# Side-chain swaps in a minibinder against an AbiEii/AbiGii family toxin

The starting design is a 70-residue helical minibinder that lays its first helix across strands and a neighboring helix of the target, a bacterial nucleotidyl transferase of the AbiEii/AbiGii toxin family.

Target sequence: MDIVFGVENEFYLTGGTCLSRFYHEKRYSDDLDFFTNDSLRFSFAVKNIKRELLKRFVVTPEIEAKDFIRFRVEHHLQVDFVNDRTPRFKDVVIRKNGYIIDNVENILANKLTAVIGRDNPKDVFDIYLICRFYSFDWGEIVDAASNKAVFALEDLVVKLKSFPVSLFDKIEITDPHFLDGFNAALEKIIDEIVKKEYHRPIYLNR

Starting binder: MSGAERKAFEKYIRALFKEVFADVVWRMRMIGSSTEEQIDKLRQLKNAYLQAYGVDLEADLQKLLKQAFG

The two are predicted to dock like this:
């Protein structure tokens, strides 16, 4: 979003829309999630962004809490601002156009906490997507997730083992073949998580 | 707006509120908010939807609060 990054440089875009727009698009994602970490000026920065959005759009405030503010833009687009009091894992990525985006490993760590904390198939989809294309150390990712939330690895494993692939019917997937081999890949992913192995991209034959 | 179109819009808004309710609860727990603050902000959300869309979600809110908090 050009307005956010044109007004303030404190936030980074994260979540599913960051993943789909800047890494790999395998599902539709439109909600915007802007995070900062332990910001002393969080409320002020959001007020500046809201002022600029109001010049061009209808902005409906939905939630205004100390560390969490949600707007709805044009009665459609959800825009969240979060002042995360827990640590970010690794550094943000600064794009040539001045966009500030999250790194894939921090997105992954956040998705692990989200899988346990909410019942949204998009979180499992995004974990699978990251495992298809990126390398990382599960030991590091699980540790990062544990620094972000009350996190029990057993709860994650149970959640993933019980995940029915039919829940993906609720997701607007842009590549219909992307889920070919999902069940076998998920079994491998679960085993890797339990053993805290180094993960290499799951290459599925063409 | 026709009566059928208004009814479809209200159905859409009720579905959206239910989805947003769950996501807000999760996000507020993530930032460490109390149950009382969560309930307060969920009431704020209901009021925002009434003002923005003309849909009174009080009954929906009470049902969801009972399910989530007892």
């Amino acid at each position: 979003m050009d307005i956010v990054f044109g007004v303030e440089n404190e936030f980074y875009l994260t979540g599913g829309t960051c993943l789909s727009r800047f890494y790999h698009e395998k599902r539709y994602s439109d909600d915007l999630d802007f995070f900062t970490n332990d910001s002393l000026r969080f409320s002020f920065a959001v007020k500046n962004i809201k002022r600029e959005l109001l010049k061009r759009f209808v902005v409906t405030p939905e939630i205004e809490a100390k560390d969490f503010i949600r707007f709805r833009v044009e009665h459609h687009l959800q825009v969240d601002f979060v002042n995360d009091r827990t640590p970010r894992f690794k550094d943000v990525v600064i794009r040539k156009n001045g966009y500030i985006i999250d790194n894939v490993e921090n997105i992954l760590a956040n998705k692990l906490t989200a899988v346990i904390g909410r019942d949204n198939p998009k979180d499992v989809f995004d974990i699978y997507l990251i495992c298809r294309f990126y390398s990382f150390d599960w030991g590091e990712i699980v540790d990062a997730a544990s620094n972000k939330a009350v996190f029990a690895l057993e709860d994650l494993v149970v959640k993933l083992k019980s995940f029915p692939v039919s829940l993906f019917d609720k997701i607007e997937i842009t590549d219909p073949h992307f889920l070919d081999g999902f069940n076998a890949a998920l079994e491998k992913i679960i085993d890797e998580i339990v053993k805290k192995e180094y993960h290499r991209p799951i290459y599925l034959n063409r | 707006m026709s009566g059928a179109e208004r009814k479809a819009f209200e159905k859409y808004i009720r579905a959206l509120f239910k989805e947003v309710f769950a996501d807000v609860v999760w996000r507020m727990r993530m930032i460490g908010s109390s149950t009382e603050e969560q309930i307060d902000k969920l009431r704020q959300l209901k009021n925002a939807y009434l003002q923005a869309y003309g849909v009174d979600l009080e009954a929906d809110l009470q049902k969801l609060l009972k399910q989530a908090f007892g």

On helix 1, binder Arg27 forms salt bridges with target Asp33 and Asp80, while binder Asp23 pairs with target Arg70 and Arg118. Helix 2 runs beside target residues Glu62 to Ala65. All structures and binding effects here are computed, and none has been tested experimentally.

Each step modifies the reference, meaning the best design so far, and swaps always refer to binder residues.

## Step 1: K41Y + Y53T

Given K41Y + Y53T, the variant is expected to bind less well than the reference. Lys41 hydrogen-bonds to the backbone of target Glu64, and binder Tyr53 rests against target His75. The variant cannot be placed reliably, so neither swap can be singled out.

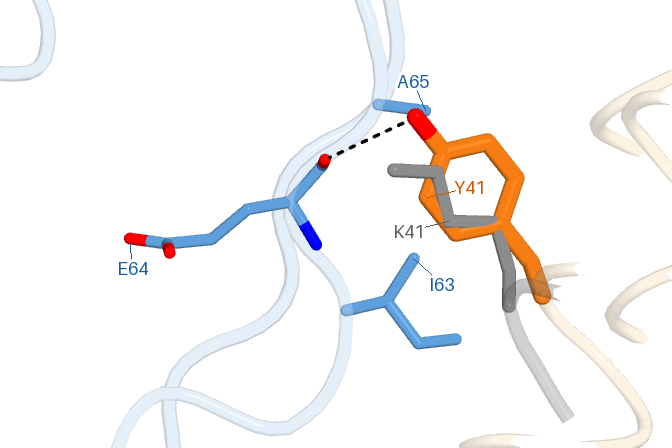
K41Y beside target Ile63, Glu64 and Ala65, with the old side chain gray, the new one orange and target residues blue. Dashes in these pictures mark polar contacts in a single prediction; the text follows the consensus of the predictions, so the two can differ.

## Step 2: R27Y

Variant R27Y behaves as a weaker binder in the prediction. Besides making its salt bridges, Arg27 lies against target Phe35, Phe68 and Val82. Tyrosine yields no dependable binding geometry, plausibly because a neutral ring leaves the target aspartates without their positive partner.

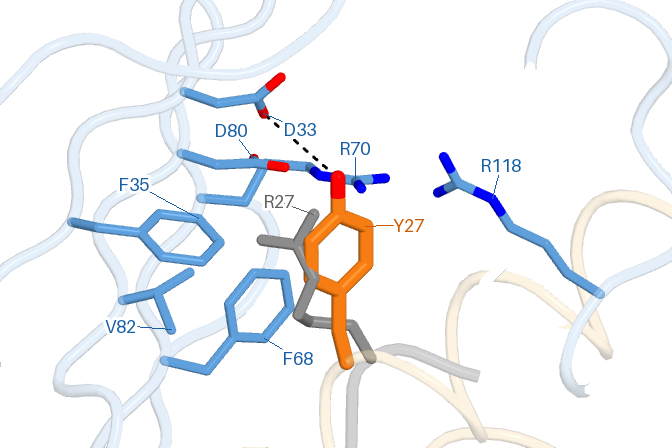
R27Y among target Asp33, Phe35, Phe68 and Asp80.

## Step 3: V24I + W26E + V55L

After V24I + W26E + V55L, predicted affinity drops. Val24 touches target Ile63, binder Trp26 covers target Ala114, Gly117 and Arg118, and binder Val55 has no lasting contact. Trading a broad ring for a carboxylate could be costly, but the swaps come together and the new arrangement is uncertain.

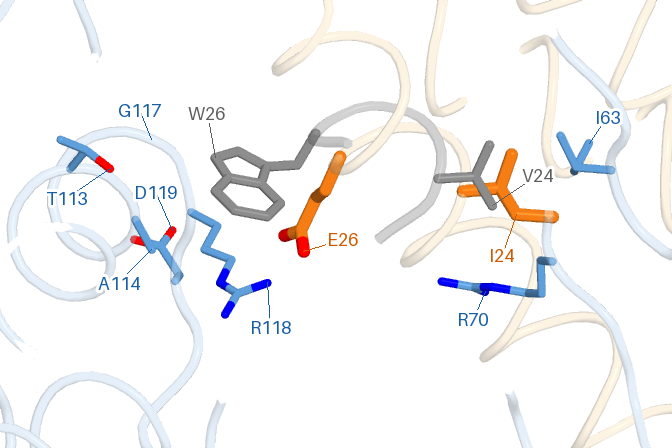
W26E and V24I with target Ile63, Ala114, Gly117 and Arg118.

## Step 4: K41R

According to the model, K41R leaves binding about the same. Arginine gives up the hydrogen bond to target Glu64 and leans on target Ile63 and Ala65. One long cation seems as suitable as the other, and the reference stays.

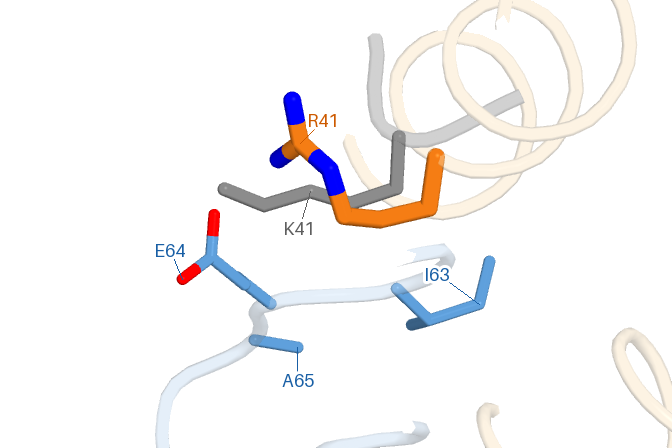
K41R alongside target Ile63, Glu64 and Ala65.

## Step 5: V24I + Y49F

Note that V24I + Y49F is expected to weaken the complex. Phenylalanine lacks the hydroxyl that lets Tyr49 hydrogen-bond to target Glu62, and isoleucine adds bulk beside target Ile63. Without a trustworthy structure of the variant, either could be responsible.

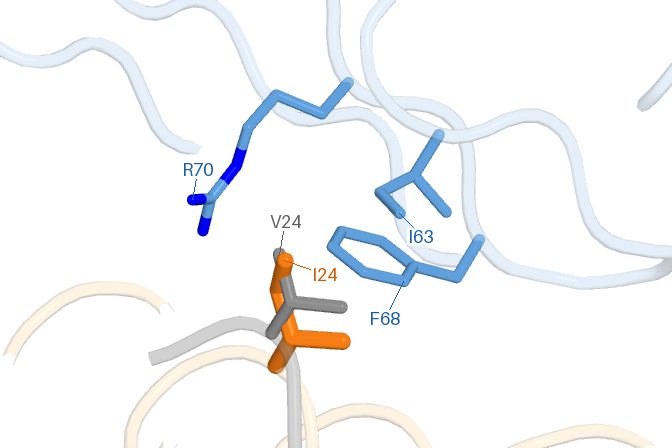
V24I near target Ile63, Phe68 and Arg70.

## Step 6: R27W

Given R27W, predicted binding falls short of the reference. Like tyrosine, tryptophan cannot form salt bridges with target Asp33 and Asp80, and the binder finds no convincing placement. Aromatic surface apparently cannot replace charge here.

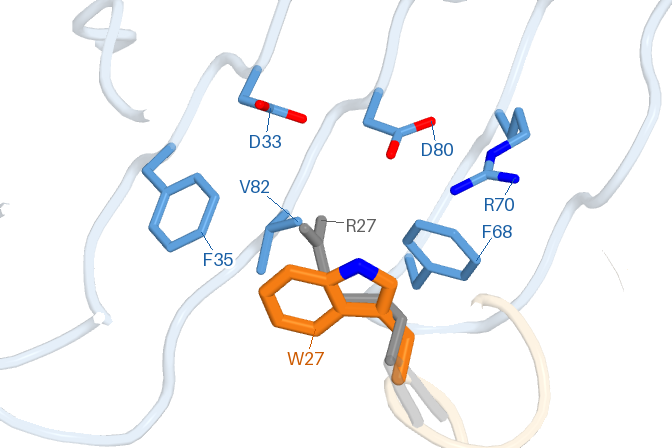
R27W among target Asp33, Phe35, Phe68 and Asp80.

## Step 7: K41A

Variant K41A is modeled as a far better binder. Alanine loses the hydrogen bond to target Glu64 and only grazes target Ile63, while binder Ala48 replaces Tyr49 in packing against target Glu62.

Arginine produces a similar shift without benefit, so the contacts alone don't explain the gain. Perhaps a short side chain relieves crowding against the strand. K41A is carried forward.

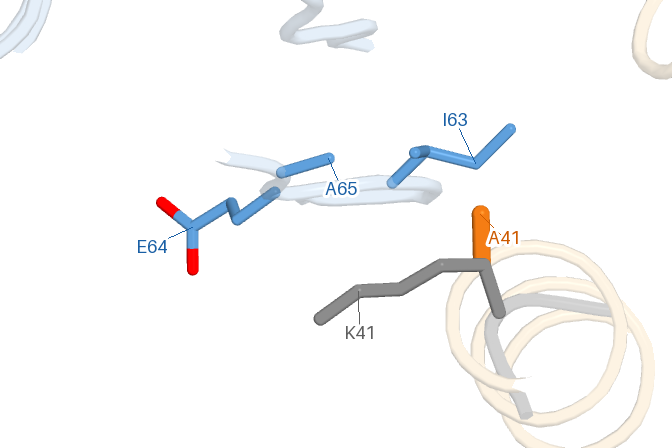
K41A facing target Ile63, Glu64 and Ala65.

## Step 8: W26Y

After W26Y, computed affinity is roughly level with the reference. Tyrosine still covers target Ala114, Gly117 and Arg118, and adds hydrogen bonds to target Thr113 and the Ala114 backbone. Either ring appears to serve, and Trp26 stays.

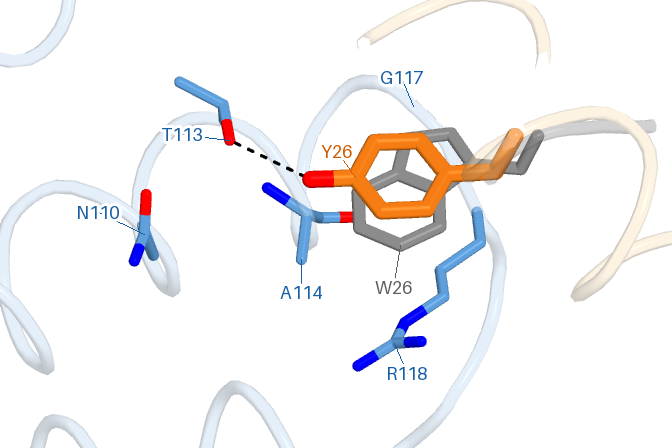
W26Y with target Thr113, Ala114, Gly117 and Arg118.

## Step 9: I31Y + L45R + A48K

According to the model, I31Y + L45R + A48K sharply decreases binding. In the reference, Ile31 meets target Asp67, binder Leu45 meets target Glu62 and Ile63, and binder Ala48 also meets that glutamate. All the replacements are larger, so crowding is plausible, though no reliable structure confirms it.

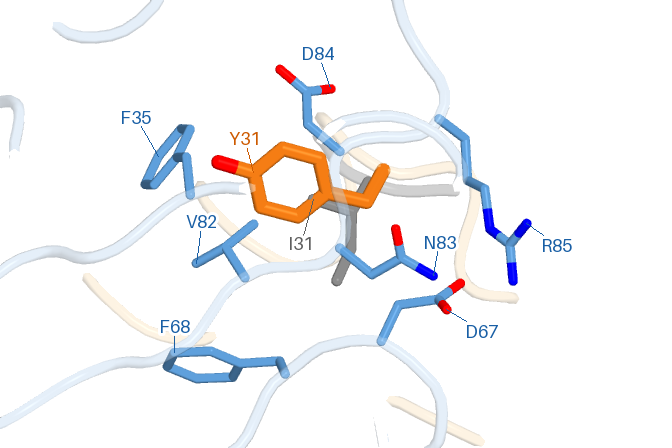
I31Y near target Asp67, Phe68, Asn83 and Asp84.

## Step 10: A22G + R27K + M30H

A22G + R27K + M30H is expected to strengthen the complex. Lys27 keeps the salt bridges to target Asp33 and Asp80, with target Arg70 now the nearby like charge instead of Arg118. Binder Gly22 hardly reaches the target.

Where Met30 made only glancing contact, His30 hydrogen-bonds to target Asp84 and Thr86, and its backbone bonds to that of target Arg85. Binder Glu19 also gains a salt bridge to target Lys122. Histidine seems suited to this polar patch, but its share is not isolated. All three swaps are carried forward.

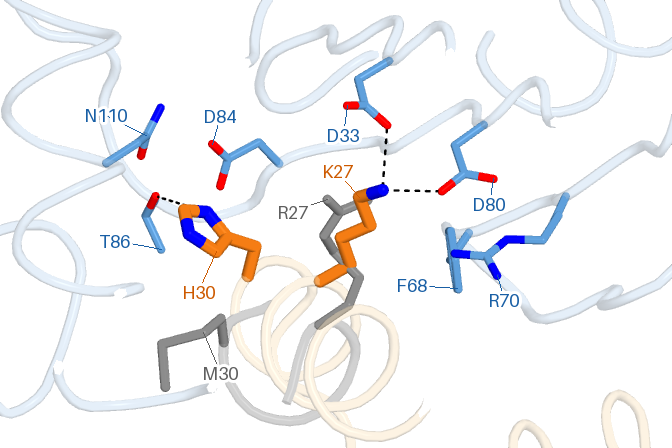
R27K and M30H with target Asp33, Asp80, Asp84 and Thr86.

## Step 11: M28N + H30L + Y49W

Given M28N + H30L + Y49W, the variant is expected to trail the reference in binding. Asn28 largely loses methionine's packing against target Ala65 and Phe68. Binder Leu30 reaches target Phe35 but forfeits the hydrogen bonds to target Asp84 and Thr86. A new bond from binder Trp49 to target Glu62 apparently fails to compensate.

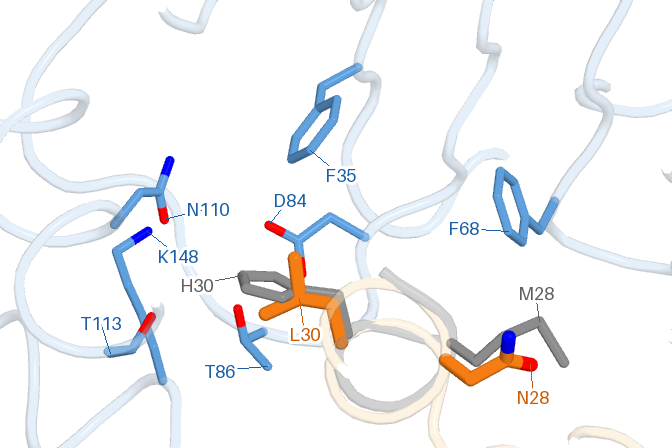
H30L and M28N with target Phe35, Phe68, Asp84 and Thr86.

## Step 12: V20K + Y49H

Variant V20K + Y49H behaves as an improved binder in the model. Val20 only brushes target Arg70, whereas the longer lysine forms a salt bridge with target Asp31 and a hydrogen bond with target Gln78. Binder position 49 goes from marginal contact to none that persists. Lysine is thus the likelier contributor, though untested alone, and both swaps enter the reference.

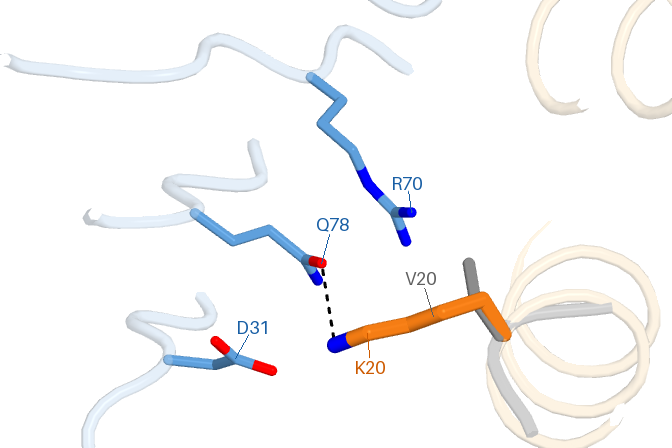
V20K with target Asp31, Arg70 and Gln78.

## Step 13: V24A + K27L

After V24A + K27L, the binder shows a large loss in predicted affinity. Leu27 still touches target Phe68 and Val82 but cannot pair with the aspartates, and binder Ala24 loses most of valine's packing. The salt bridges from binder Glu19 to target Lys122 and from binder Asp23 to target Arg70 also vanish. Lost charge at position 27 probably matters, as the aromatic swaps there suggest.

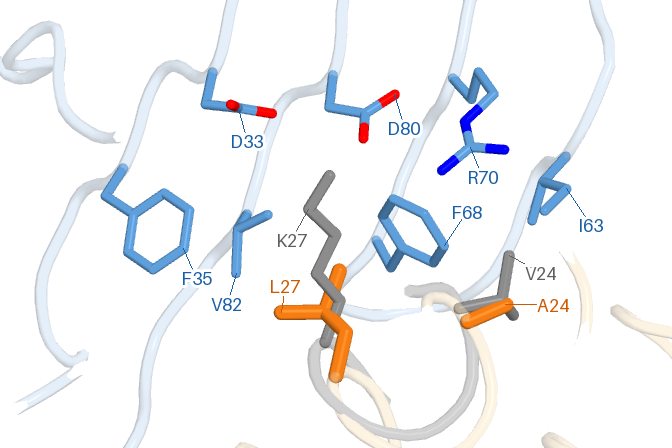
K27L and V24A with target Asp33, Ile63, Phe68 and Asp80.

## Step 14: W26T

According to the model, W26T decreases binding. In this reference, Trp26 spans target Phe35, Asn110 and Ala114 and hydrogen-bonds to target Thr113. Threonine keeps only the alanine contact, suggesting it is too small to cover this surface.

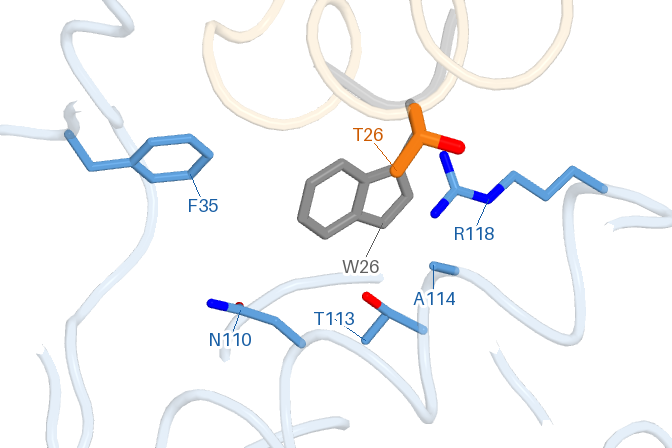
W26T with target Phe35, Asn110, Thr113 and Ala114.

## Step 15: V24I

Note that V24I alone is expected to weaken the complex. Isoleucine retains valine's contacts with target Ile63 and Phe68 and also reaches target Arg70, so no lost contact explains the result. The extra carbon may overfill a snug site, which could also have contributed in steps 3 and 5.

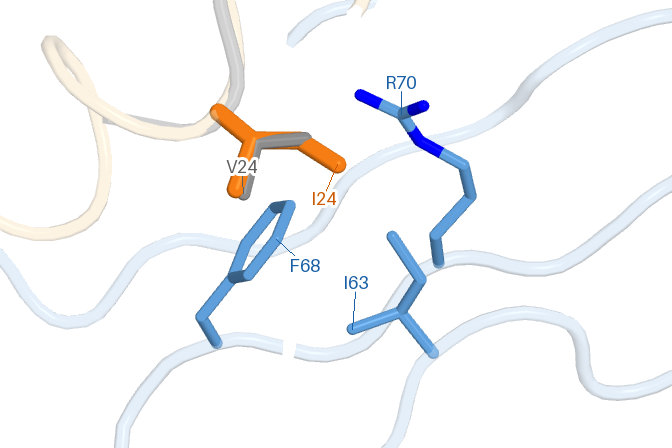
V24I against target Ile63, Phe68 and Arg70.

## Step 16: I31R

Given I31R, binding is predicted to fall below the reference. Arginine trades isoleucine's contact with target Asp67 for a salt bridge to target Asp84 and hydrogen bonds to target Asn110 and the Arg85 backbone.

Meanwhile, binder His30 loses its bond to Asp84 on the target, and binder Val24 and Met28 leave target Ile63 and Ala65, respectively. The new pairing may cost more nearby than it earns.

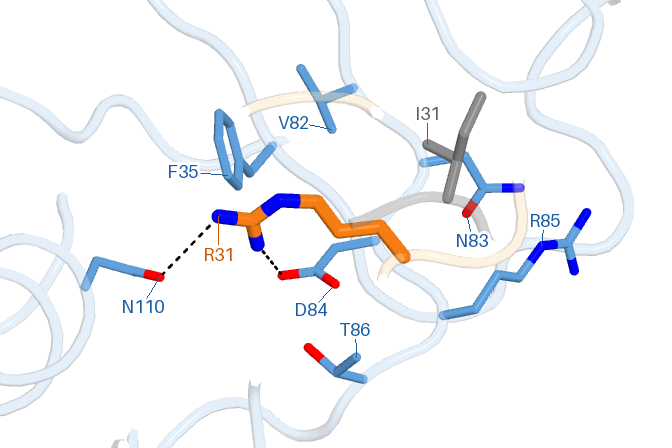
I31R with target Asp84, Arg85 and Asn110.

## Step 17: W26R + H30K + I31V

Variant W26R + H30K + I31V is modeled as a poorer binder. Lys30 gains a salt bridge to target Asp84, and binder Val31 adds contact with target Asn83. Binder Arg26, however, loses the ring's packing against target Phe35 and brings positive charge near target Arg118. That is a plausible cause, although the swaps are not separated.

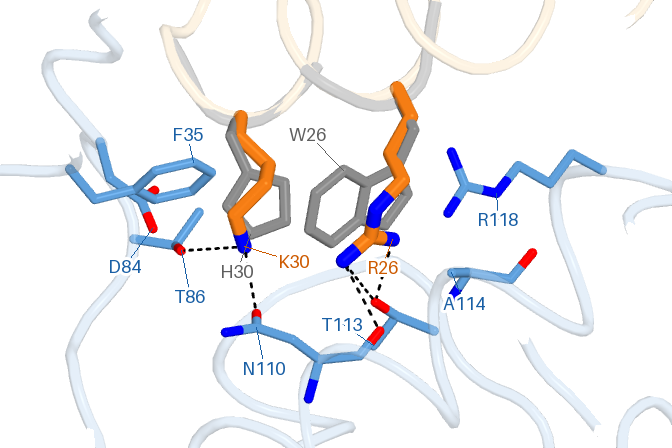
H30K and W26R with target Phe35, Asp84, Thr113 and Arg118.

## The design with V20K + A22G + R27K + M30H + K41A + Y49H

The step 12 variant is the best of the series, with a confidently modeled interface and far better predicted binding than the start.

Final binder: MSGAERKAFEKYIRALFKEKFGDVVWKMRHIGSSTEEQIDALRQLKNAHLQAYGVDLEADLQKLLKQAFG

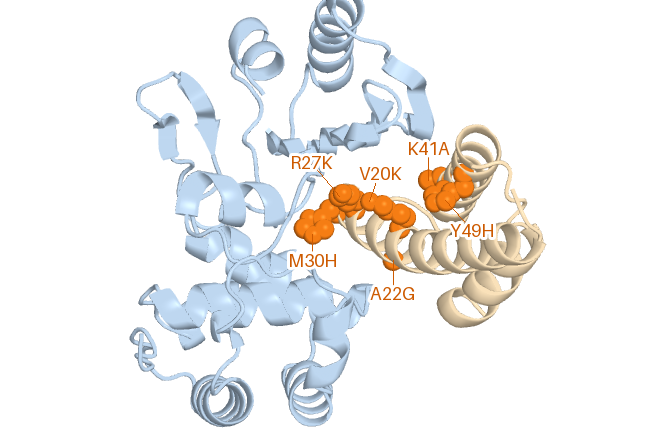
The final complex, with the target pale blue, the binder pale orange and side chains that differ from the start as orange spheres.

## What this target wants

The predictions favor an interface carried by helix 1, with its charges matched to the target's. Binder Lys27 pairs with target Asp33 and Asp80, and binder Lys20 with target Asp31. Binder Glu19 and Asp23, never varied, face the target's basic residues.

Around these, the favored binder has an aromatic ring at 26 and valine at 24. Combined swaps also point, less firmly, to methionine at 28 and a hydrogen-bonding histidine at 30. On helix 2, a small alanine at 41 gives the clearest single predicted gain.

The models argue against neutral residues at 27, small or charged ones at 26, and extra bulk at 24 or 31. They also caution against adding a salt bridge that displaces neighboring contacts.